# Side-chain chemistry at a minibinder interface with an AraC effector-binding domain

The chemical problem at this site is to cover a surface rich in aromatic and aliphatic side chains while satisfying the polar groups scattered among them. The target is an AraC effector-binding domain-containing protein from Desulfovibrio, and the binder is a 79-residue minibinder. All structures and binding effects described here come from computational prediction, not from experiment.

Target sequence: MPMPFAVVVLQHHSVRLFGVRIHTTLHNAPQECPRLWNEVFTPRMPELSGKPSNTYQGPSYGLSLFTDHAGLAFDYWAAMEAPELAAPPAGMDAVTLPGGLYACCRIPAAGMLQEAYDYMYDEWPQTPGGYTVLADKPCFERYDSRFFQSGTHDVYVPVLPRED

Starting binder: RKIIAIFGAAAFALLILQIALRNGGGSFDPEKFREIFDLARKLAEKYGISYSELYNRLKNKKNLDDVIKELKKIEEKLK

In silico complex, binder last:
């Protein structure tokens, strides 16, 4: 019997981020989103960190902003905070990670992101937790220094309490 | 209603960044990053090697030069 992921419902604050984006679909995302991180964002992360020798202090985010009602097309962002910059560098843009109520799914290893997304959208809403997942509202991945230690990271999906 | 199907969107990229920062603040080298990601993309697109497999083969490398060497070795075996 597979073990479910640990899930905690919490309020997450709004975050102003700088980064890069691509318009994609659920079909194309498995190829396009890694390319965005690999080829566009990661080479430029030192421009955002403010400390070249300690370039990654986290957190960084993979943010999905859906552009249609069914949640099939979306802008995907690779982004992080850049508090020492007044404006994004050339070729980057600003984006707001929306504040709100989320279910946070802790992922214990780097290769499990897809399994976590599948669990949070297909299985977790069926549990007797009293929450509805808002499939057309933004979701995100959050990466911090624990990723370097163990591959640990989180998926946040937007939720509302279920009303009876 | 298929939700996001993104395997390890950032995982490979963050691994390579981790390796670049290993050894107490190793320097960031954009040219080596480009070479690594070009090779990885080629392996993924031309030869069907998943980023998960590349991650697992590279996670214990000590520096970017060893990553480049391993990626080239993988490509040679597939030609």
């Amino acid at each position: 019997m597979p073990m479910p992921f640990a899930v905690v419902v919490l309020q997450h604050h709004s975050v102003r981020l700088f980064g890069v984006r691509i318009h994609t679909t659920l079909h194309n995302a498995p190829q396009e989103c890694p390319r965005l991180w690999n080829e566009v964002f990661t080479p430029r992360m030192p421009e955002l960190s403010g400390k070249p020798s300690n370039t990654y202090q986290g957190p960084s985010y993979g943010l999905s902003l859906f552009t249609d009602h069914a949640g099939l097309a979306f802008d995907y962002w690779a982004a992080m905070e850049a508090p020492e910059l007044a404006a994004p560098p050339a070729g980057m843009d600003a984006v707001t990670l929306p504040g709100g109520l989320y279910a946070c799914c802790r992922i214990p290893a780097a290769g499990m992101l897809q399994e976590a997304y599948d669990y949070m959208y297909d299985e977790w809403p069926q549990t007797p937790g009293g929450y509805t997942v808002l499939a057309d509202k933004p979701c995100f991945e959050r990466y911090d220094s624990r990723f370097f230690q163990s591959g640990t990271h989180d998926v946040y999906v937007p939720v509302l309490p279920r009303e009876d | 209603r298929k939700i996001i199907a993104i395997f390890g969107a950032a995982a490979f990229a963050l691994l390579i960044l981790q390796i670049a920062l290993r050894n107490g603040g190793g320097s960031f080298d954009p040219e080596k990053f480009r070479e690594i990601f070009d090779l990885a993309r080629k392996l993924a697109e031309k030869y069907g090697i998943s980023y998960s497999e590349l991650y697992n083969r590279l996670k214990n490398k000590k520096n970017l030069d060893d990553v480049i060497k391993e990626l080239k070795k993988i490509e040679e075996k597939l030609k």

The binder meets the target through its N-terminal loop, three helices and the loop after the first helix. Substitutions always belong to the binder, and their contact partners to the target. Each design is compared with the working design, the best so far, which is initially the starting binder.

## 1. Positions 1, 13 and 51

Tryptophan in place of Arg1, threonine in place of Ala13 and isoleucine in place of Tyr51 bring a large predicted loss in complex formation. No reliable pose emerges. Ala13 originally lies against the target's Trp37, Asn38 and Thr42, where a branched side chain may be too bulky, although the substitutions cannot be judged separately.

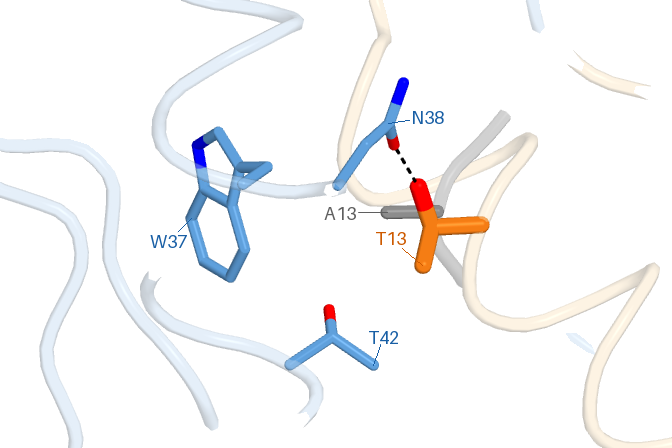
Threonine in place of Ala13 near target Trp37, Asn38 and Thr42, with the old side chain gray, the new one orange and target residues blue. Only one of the repeated predictions is pictured each time, with dashes for its possible hydrogen bonds; a bond that most other predictions lack is treated as absent in the text.

## 2. Positions 1, 9, 18 and 33

Binding with histidine in place of Arg1, methionine in place of Ala9, arginine in place of Gln18 and tyrosine in place of Phe33 is predicted to be weaker. The binder's placement is uncertain. Methionine may crowd the target's Cys33, and arginine may not reproduce the hydrogen bond from Gln18 to the backbone of target Phe148.

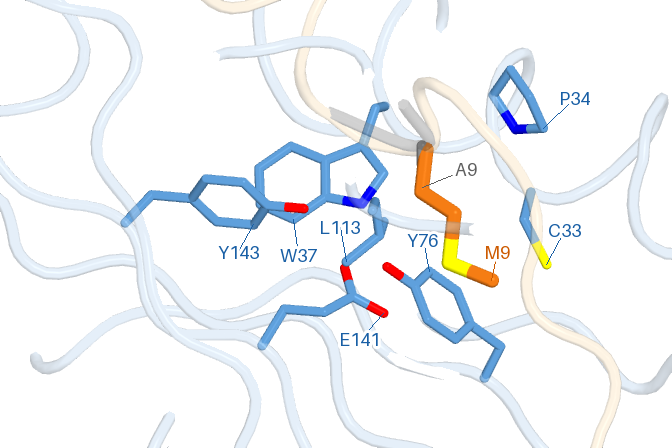
Methionine in place of Ala9, near target Cys33, Pro34 and Trp37.

## 3. Positions 3, 5, 9 and 13

Predicted affinity is greatly reduced by tryptophan in place of Ile3, isoleucine in place of Ala5, proline in place of Ala9 and leucine in place of Ala13. The complex has no dependable geometry. Proline removes a backbone hydrogen-bond donor from the first helix, and leucine, like threonine, may overfill position 13.

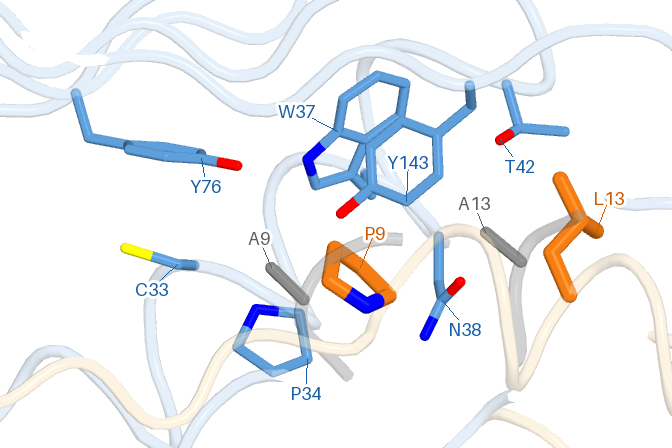
Proline in place of Ala9 and leucine in place of Ala13, near target Cys33, Trp37 and Asn38.

## 4. Positions 14, 17 and 18

Given phenylalanine in place of both Leu14 and Leu17, and isoleucine in place of Gln18, predicted binding drops sharply. No convincing pose remains. Both leucines originally rest on the target's Met45 and Tyr56, where rigid rings may fit poorly, and isoleucine cannot make glutamine's side-chain hydrogen bond.

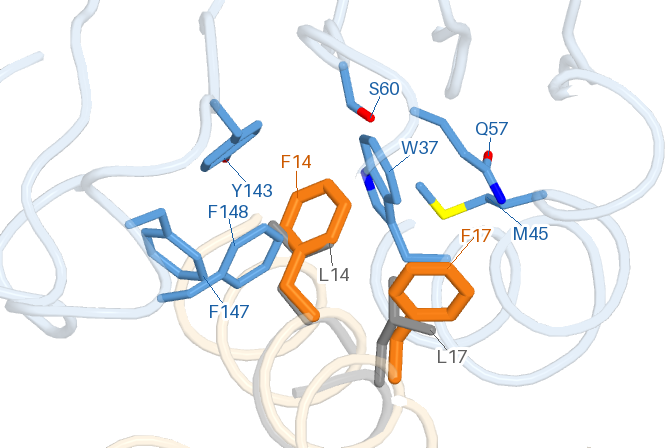
Phenylalanine in place of Leu14 and Leu17, near target Met45, Tyr143 and Phe147.

## 5. Positions 10, 14, 28 and 41

For leucine in place of Ala10, tyrosine in place of Leu14, isoleucine in place of Phe28 and histidine in place of Arg41, the computed consequence is a large loss of binding. The pose is unresolved. Enlarging positions 10 and 14 plausibly crowds the target's Tyr143, which both touch, while histidine is a poor replacement in the salt bridge to target Glu39.

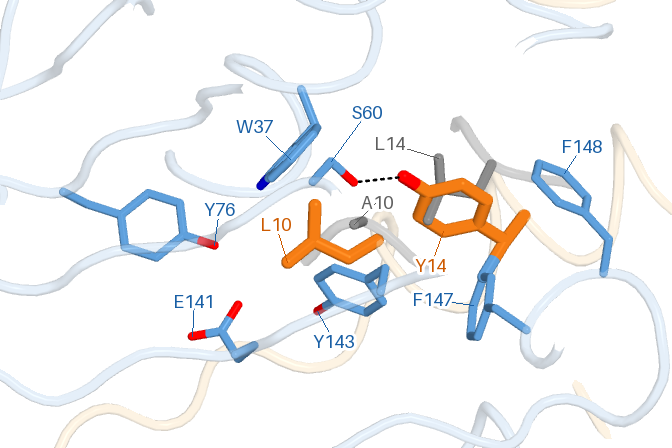
Tyrosine in place of Leu14 and leucine in place of Ala10, near target Trp37, Tyr143 and Phe147.

## 6. Positions 2, 12, 28 and 37

Binding after introducing arginine in place of Lys2, leucine in place of Phe12 and tyrosine in place of both Phe28 and Phe37 is predicted to be much weaker. The binder cannot be placed with confidence. Phe28 originally covers the target's Pro43 and Pro46, and Phe37 its Asn38 and Thr42, but these contacts do not explain so large an effect from conservative substitutions.

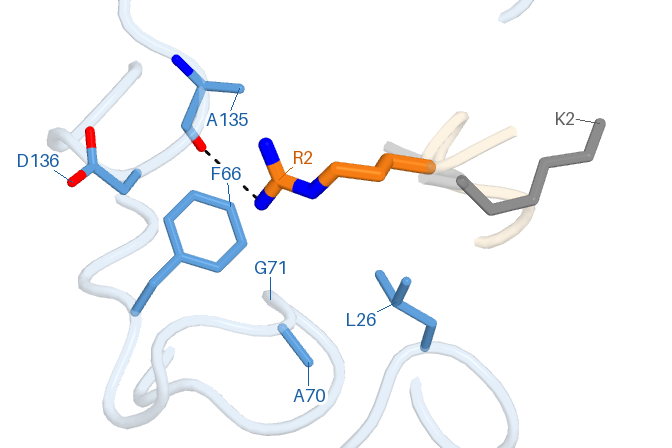
Arginine in place of Lys2, near target Leu26, Phe66 and Gly71.

## 7. Positions 1, 3 and 10

With glutamate in place of Arg1, valine in place of Ile3 and arginine in place of Ala10, modelled affinity is much reduced. No trustworthy arrangement results. Ala10 sits against the target's Trp37 and Tyr143, and arginine, like leucine, probably needs more room than they leave.

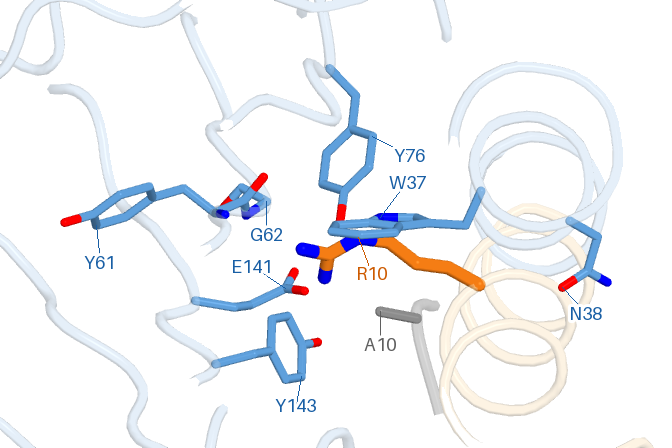
Arginine in place of Ala10, overlaid on the earlier design's pose near target Trp37 and Tyr143.

## 8. Positions 1, 2, 17 and 18

Given glutamate in place of Arg1, arginine in place of Lys2, asparagine in place of Leu17 and leucine in place of Gln18, predicted binding falls steeply. The pose is again uncertain. Asparagine puts an amide at a hydrophobic contact, leucine removes the amide that bonds to the target's Phe148 backbone, and glutamate may be repelled by target Asp122.

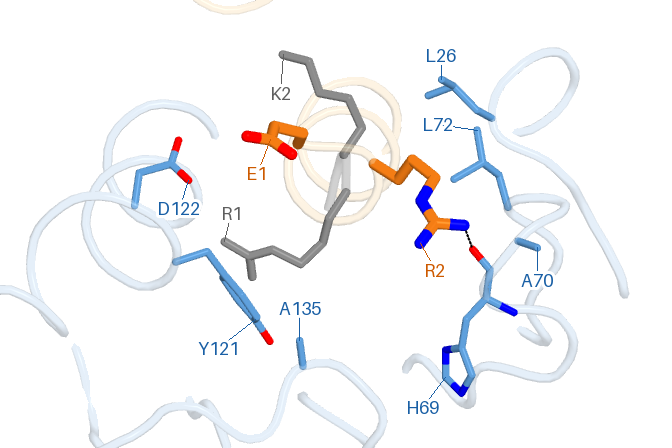
Arginine in place of Lys2 and glutamate in place of Arg1, near target Leu26, Asp122 and Ala135.

## 9. Positions 1, 7 and 28

Leucine in place of both Arg1 and Phe7, with tyrosine in place of Phe28, brings a predicted loss in complex formation. Leu1 settles on the target's Ala135, and position 7 moves from target Gly111 to Pro30 and Gln114. Tyr28 keeps both proline contacts and adds a hydrogen bond to the backbone of target Pro43. These seemingly favorable contacts leave the decline unexplained.

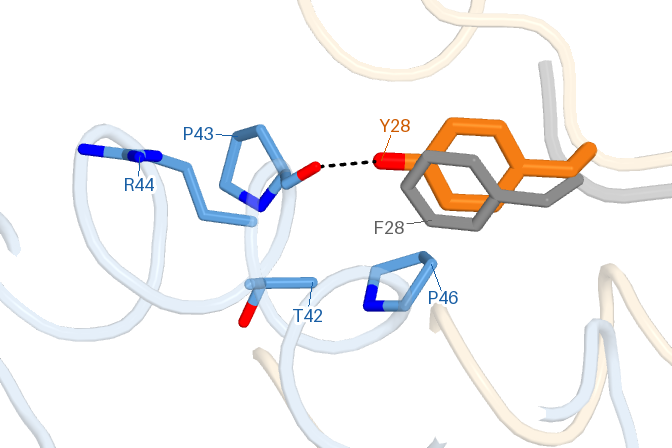
Tyrosine in place of Phe28, near target Pro43 and Pro46.

## 10. Positions 6, 28 and 52

Binding with tryptophan in place of both Ile6 and Phe28, and aspartate in place of Ser52, is predicted to be stronger. Position 6 exchanges its contact with the target's Tyr76 and backbone hydrogen bond to Gln114 for packing against Tyr117. Trp28 reaches target Pro52 as well as Pro43 and Pro46. Asp52 only grazes target Gly111, and binder Phe33 leaves target Thr42.

The broad indole rings plausibly cover more nonpolar surface, though neither is tested alone. All three substitutions enter the working design.

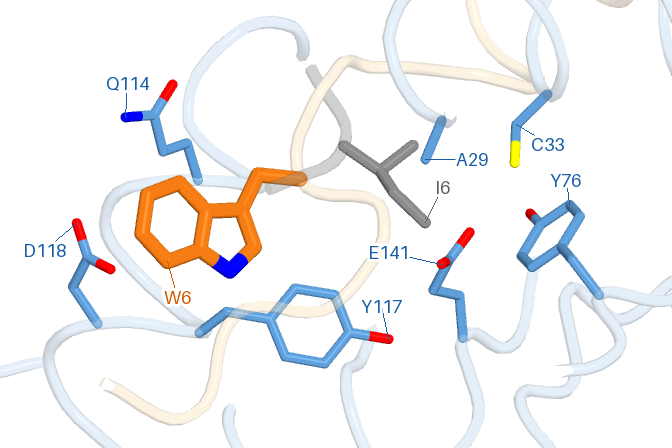
Tryptophan in place of Ile6, near target Tyr76, Gln114 and Tyr117.

## 11. Positions 1, 7, 41 and 51

Predicted affinity is greatly reduced by lysine in place of Arg1, methionine in place of Phe7, tyrosine in place of Arg41 and glycine in place of Tyr51. No credible pose is found. Tyrosine cannot form the salt bridge to the target's Glu39, while glycine removes the ring resting on target Pro34 and may destabilize the third helix.

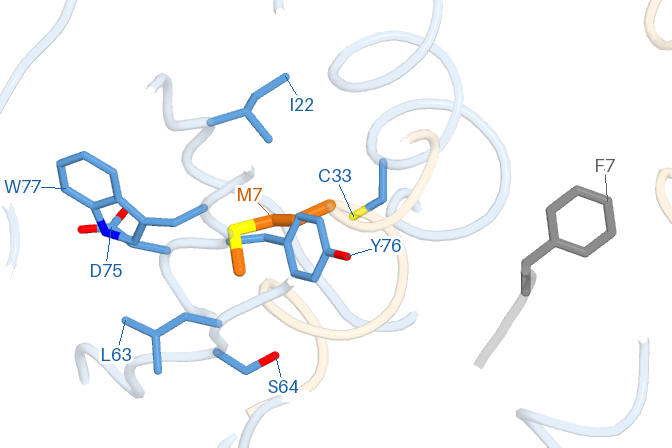
Methionine in place of Phe7, overlaid on the earlier design's pose near target Cys33, Ser64 and Tyr76.

## 12. Positions 4, 13 and 41

Given phenylalanine in place of Ile4, serine in place of Ala13 and tyrosine in place of Arg41, predicted binding drops. Ser13 hydrogen-bonds to the target's Asn38, Thr42 and Trp37 backbone, but Tyr41 forfeits the Glu39 salt bridge. Position 4 keeps target Tyr117 and trades Phe66 for Asp118 and Tyr121. Binder Trp6, Phe7 and Ala9 each lose a contact, suggesting that disturbed packing and the missing salt bridge outweigh the new bonds.

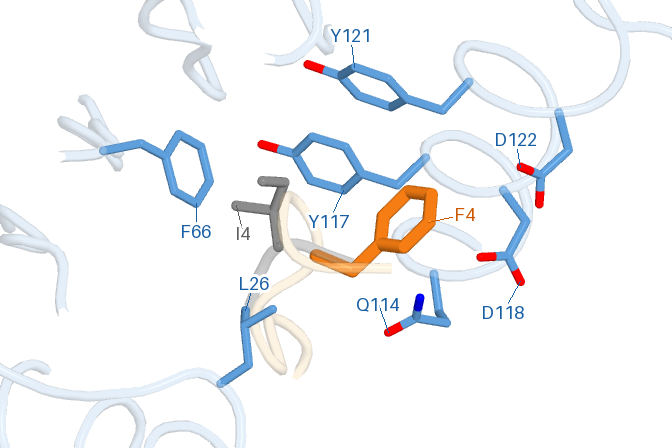
Phenylalanine in place of Ile4, near target Phe66, Tyr117 and Tyr121.

## 13. Positions 1, 5, 8 and 55

For aspartate in place of Arg1, valine in place of both Ala5 and Gly8, and tryptophan in place of Tyr55, the computed consequence is a large loss of binding. Asp1 makes no persistent contact, position 5 shifts from the target's Phe74 to Gln114, and Val8 only brushes the surface. Trp55 retains tyrosine's partners, target Ala110 and Phe147. The branched valines may hinder the loop from seating.

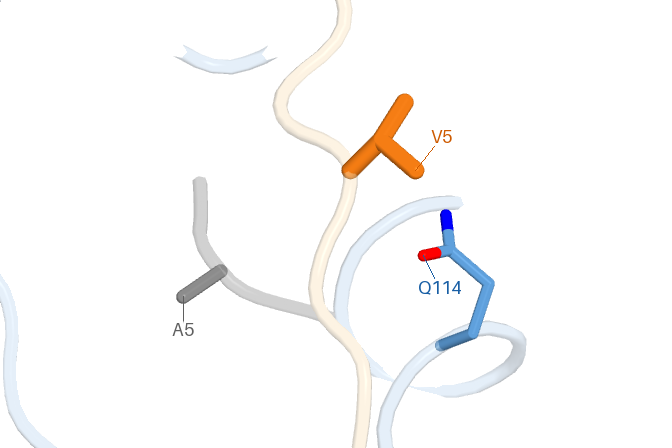
Valine in place of Ala5 beside target Gln114, with the old binder overlaid on the new pose.

## 14. Positions 7, 13, 21 and 30

Binding with alanine in place of Phe7, serine in place of Ala13, glutamate in place of Leu21 and leucine in place of binder Pro30 is predicted to be stronger. Position 7 leaves the target's Pro30 for Leu113, Gln114 and Tyr117. Ser13 hydrogen-bonds to target Trp37, Asn38 and Thr42. Glu21 lies along target Thr55, Tyr56 and Phe148, adding a bond to the Tyr56 backbone that leucine's side chain cannot make. Leu30, previously without a lasting contact, takes over target Pro43 from Trp28.

The smaller residue at position 7 may let the loop resettle: Trp6 leaves target Tyr117, meets Leu26 and hydrogen-bonds to Ser64, while Arg1 closes on Asp122. Serine also appears in design 12, so it does not guarantee a gain. All four substitutions join the working design.

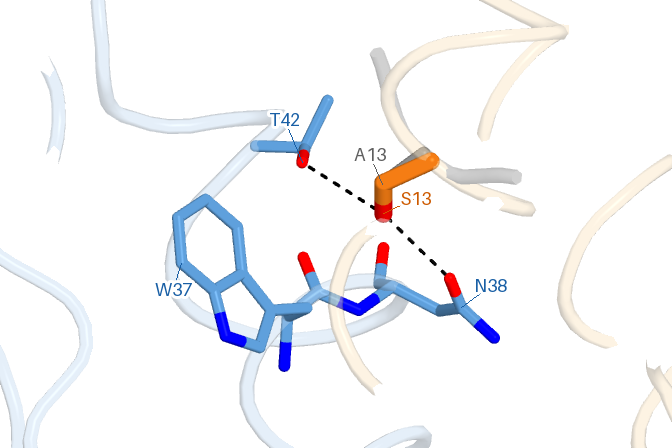
Serine in place of Ala13, near target Trp37, Asn38 and Thr42.

## 15. Positions 2, 4 and 41

With arginine in place of Lys2, phenylalanine in place of Ile4 and tyrosine in place of Arg41, modelled affinity is much reduced. Arg2 adds a hydrogen bond to the target's Gly71 backbone but leaves Tyr121. Phe4 reaches target Cys139 but loses the backbone bond to Gln114. Trp6 parts from target Ser64 and Phe66, and the Glu39 salt bridge disappears. As in design 12, a disturbed loop and lost ion pair probably outweigh the added contacts.

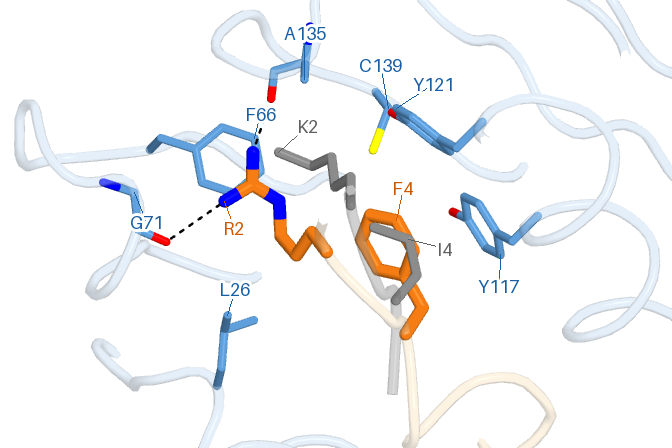
Arginine in place of Lys2 and phenylalanine in place of Ile4, near target Phe66, Tyr117 and Tyr121.

## What the target favors

Design 14, which retains the substitutions of design 10, is the best overall, with a confidently modelled interface and far stronger predicted binding than the starting binder.

Final binder: RKIIAWAGAAAFSLLILQIAERNGGGSWDLEKFREIFDLARKLAEKYGISYDELYNRLKNKKNLDDVIKELKKIEEKLK

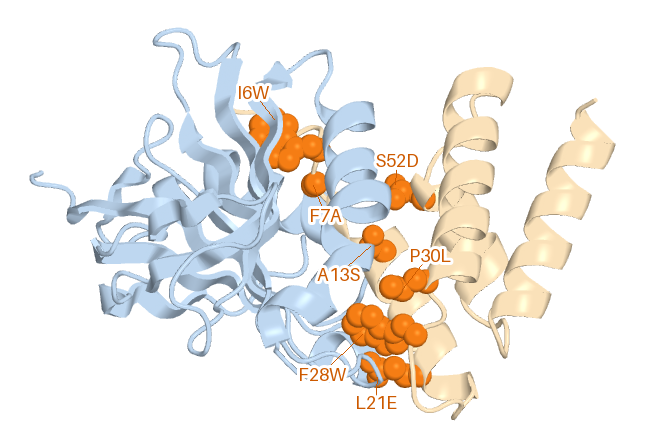
The whole final complex, with the target pale blue, the binder pale orange and side chains that differ from the start as orange spheres.

Because substitutions come in groups, individual preferences remain inferences. In the binder's N-terminal loop, the predictions favor Arg1 paired with target Asp122, Lys2 and Ile4 against target Tyr121, and tryptophan at position 6 among target Leu26, Phe66, Phe74 and Tyr76, followed by a small alanine.

Along the first helix, they favor alanines at 9 and 10, a small hydrogen-bonding serine at 13, and leucines at 14 and 17 against the target's aromatic residues and Met45. Gln18 and Glu21 supply polar groups for the target's backbone. Further along, Trp28 and Leu30 cover target Pro46 and Pro43, aromatic rings at 33, 37, 51 and 55 add packing, and Arg41 pairs with target Glu39.

The predictions argue against bulk at binder positions 9, 10 and 13, aromatic rings at 4, 14 and 17, and giving up the amide of Gln18 or the salt bridge of Arg41. They favor large rings only where the surface has room, and disfavor added contacts that displace a well-seated neighbor.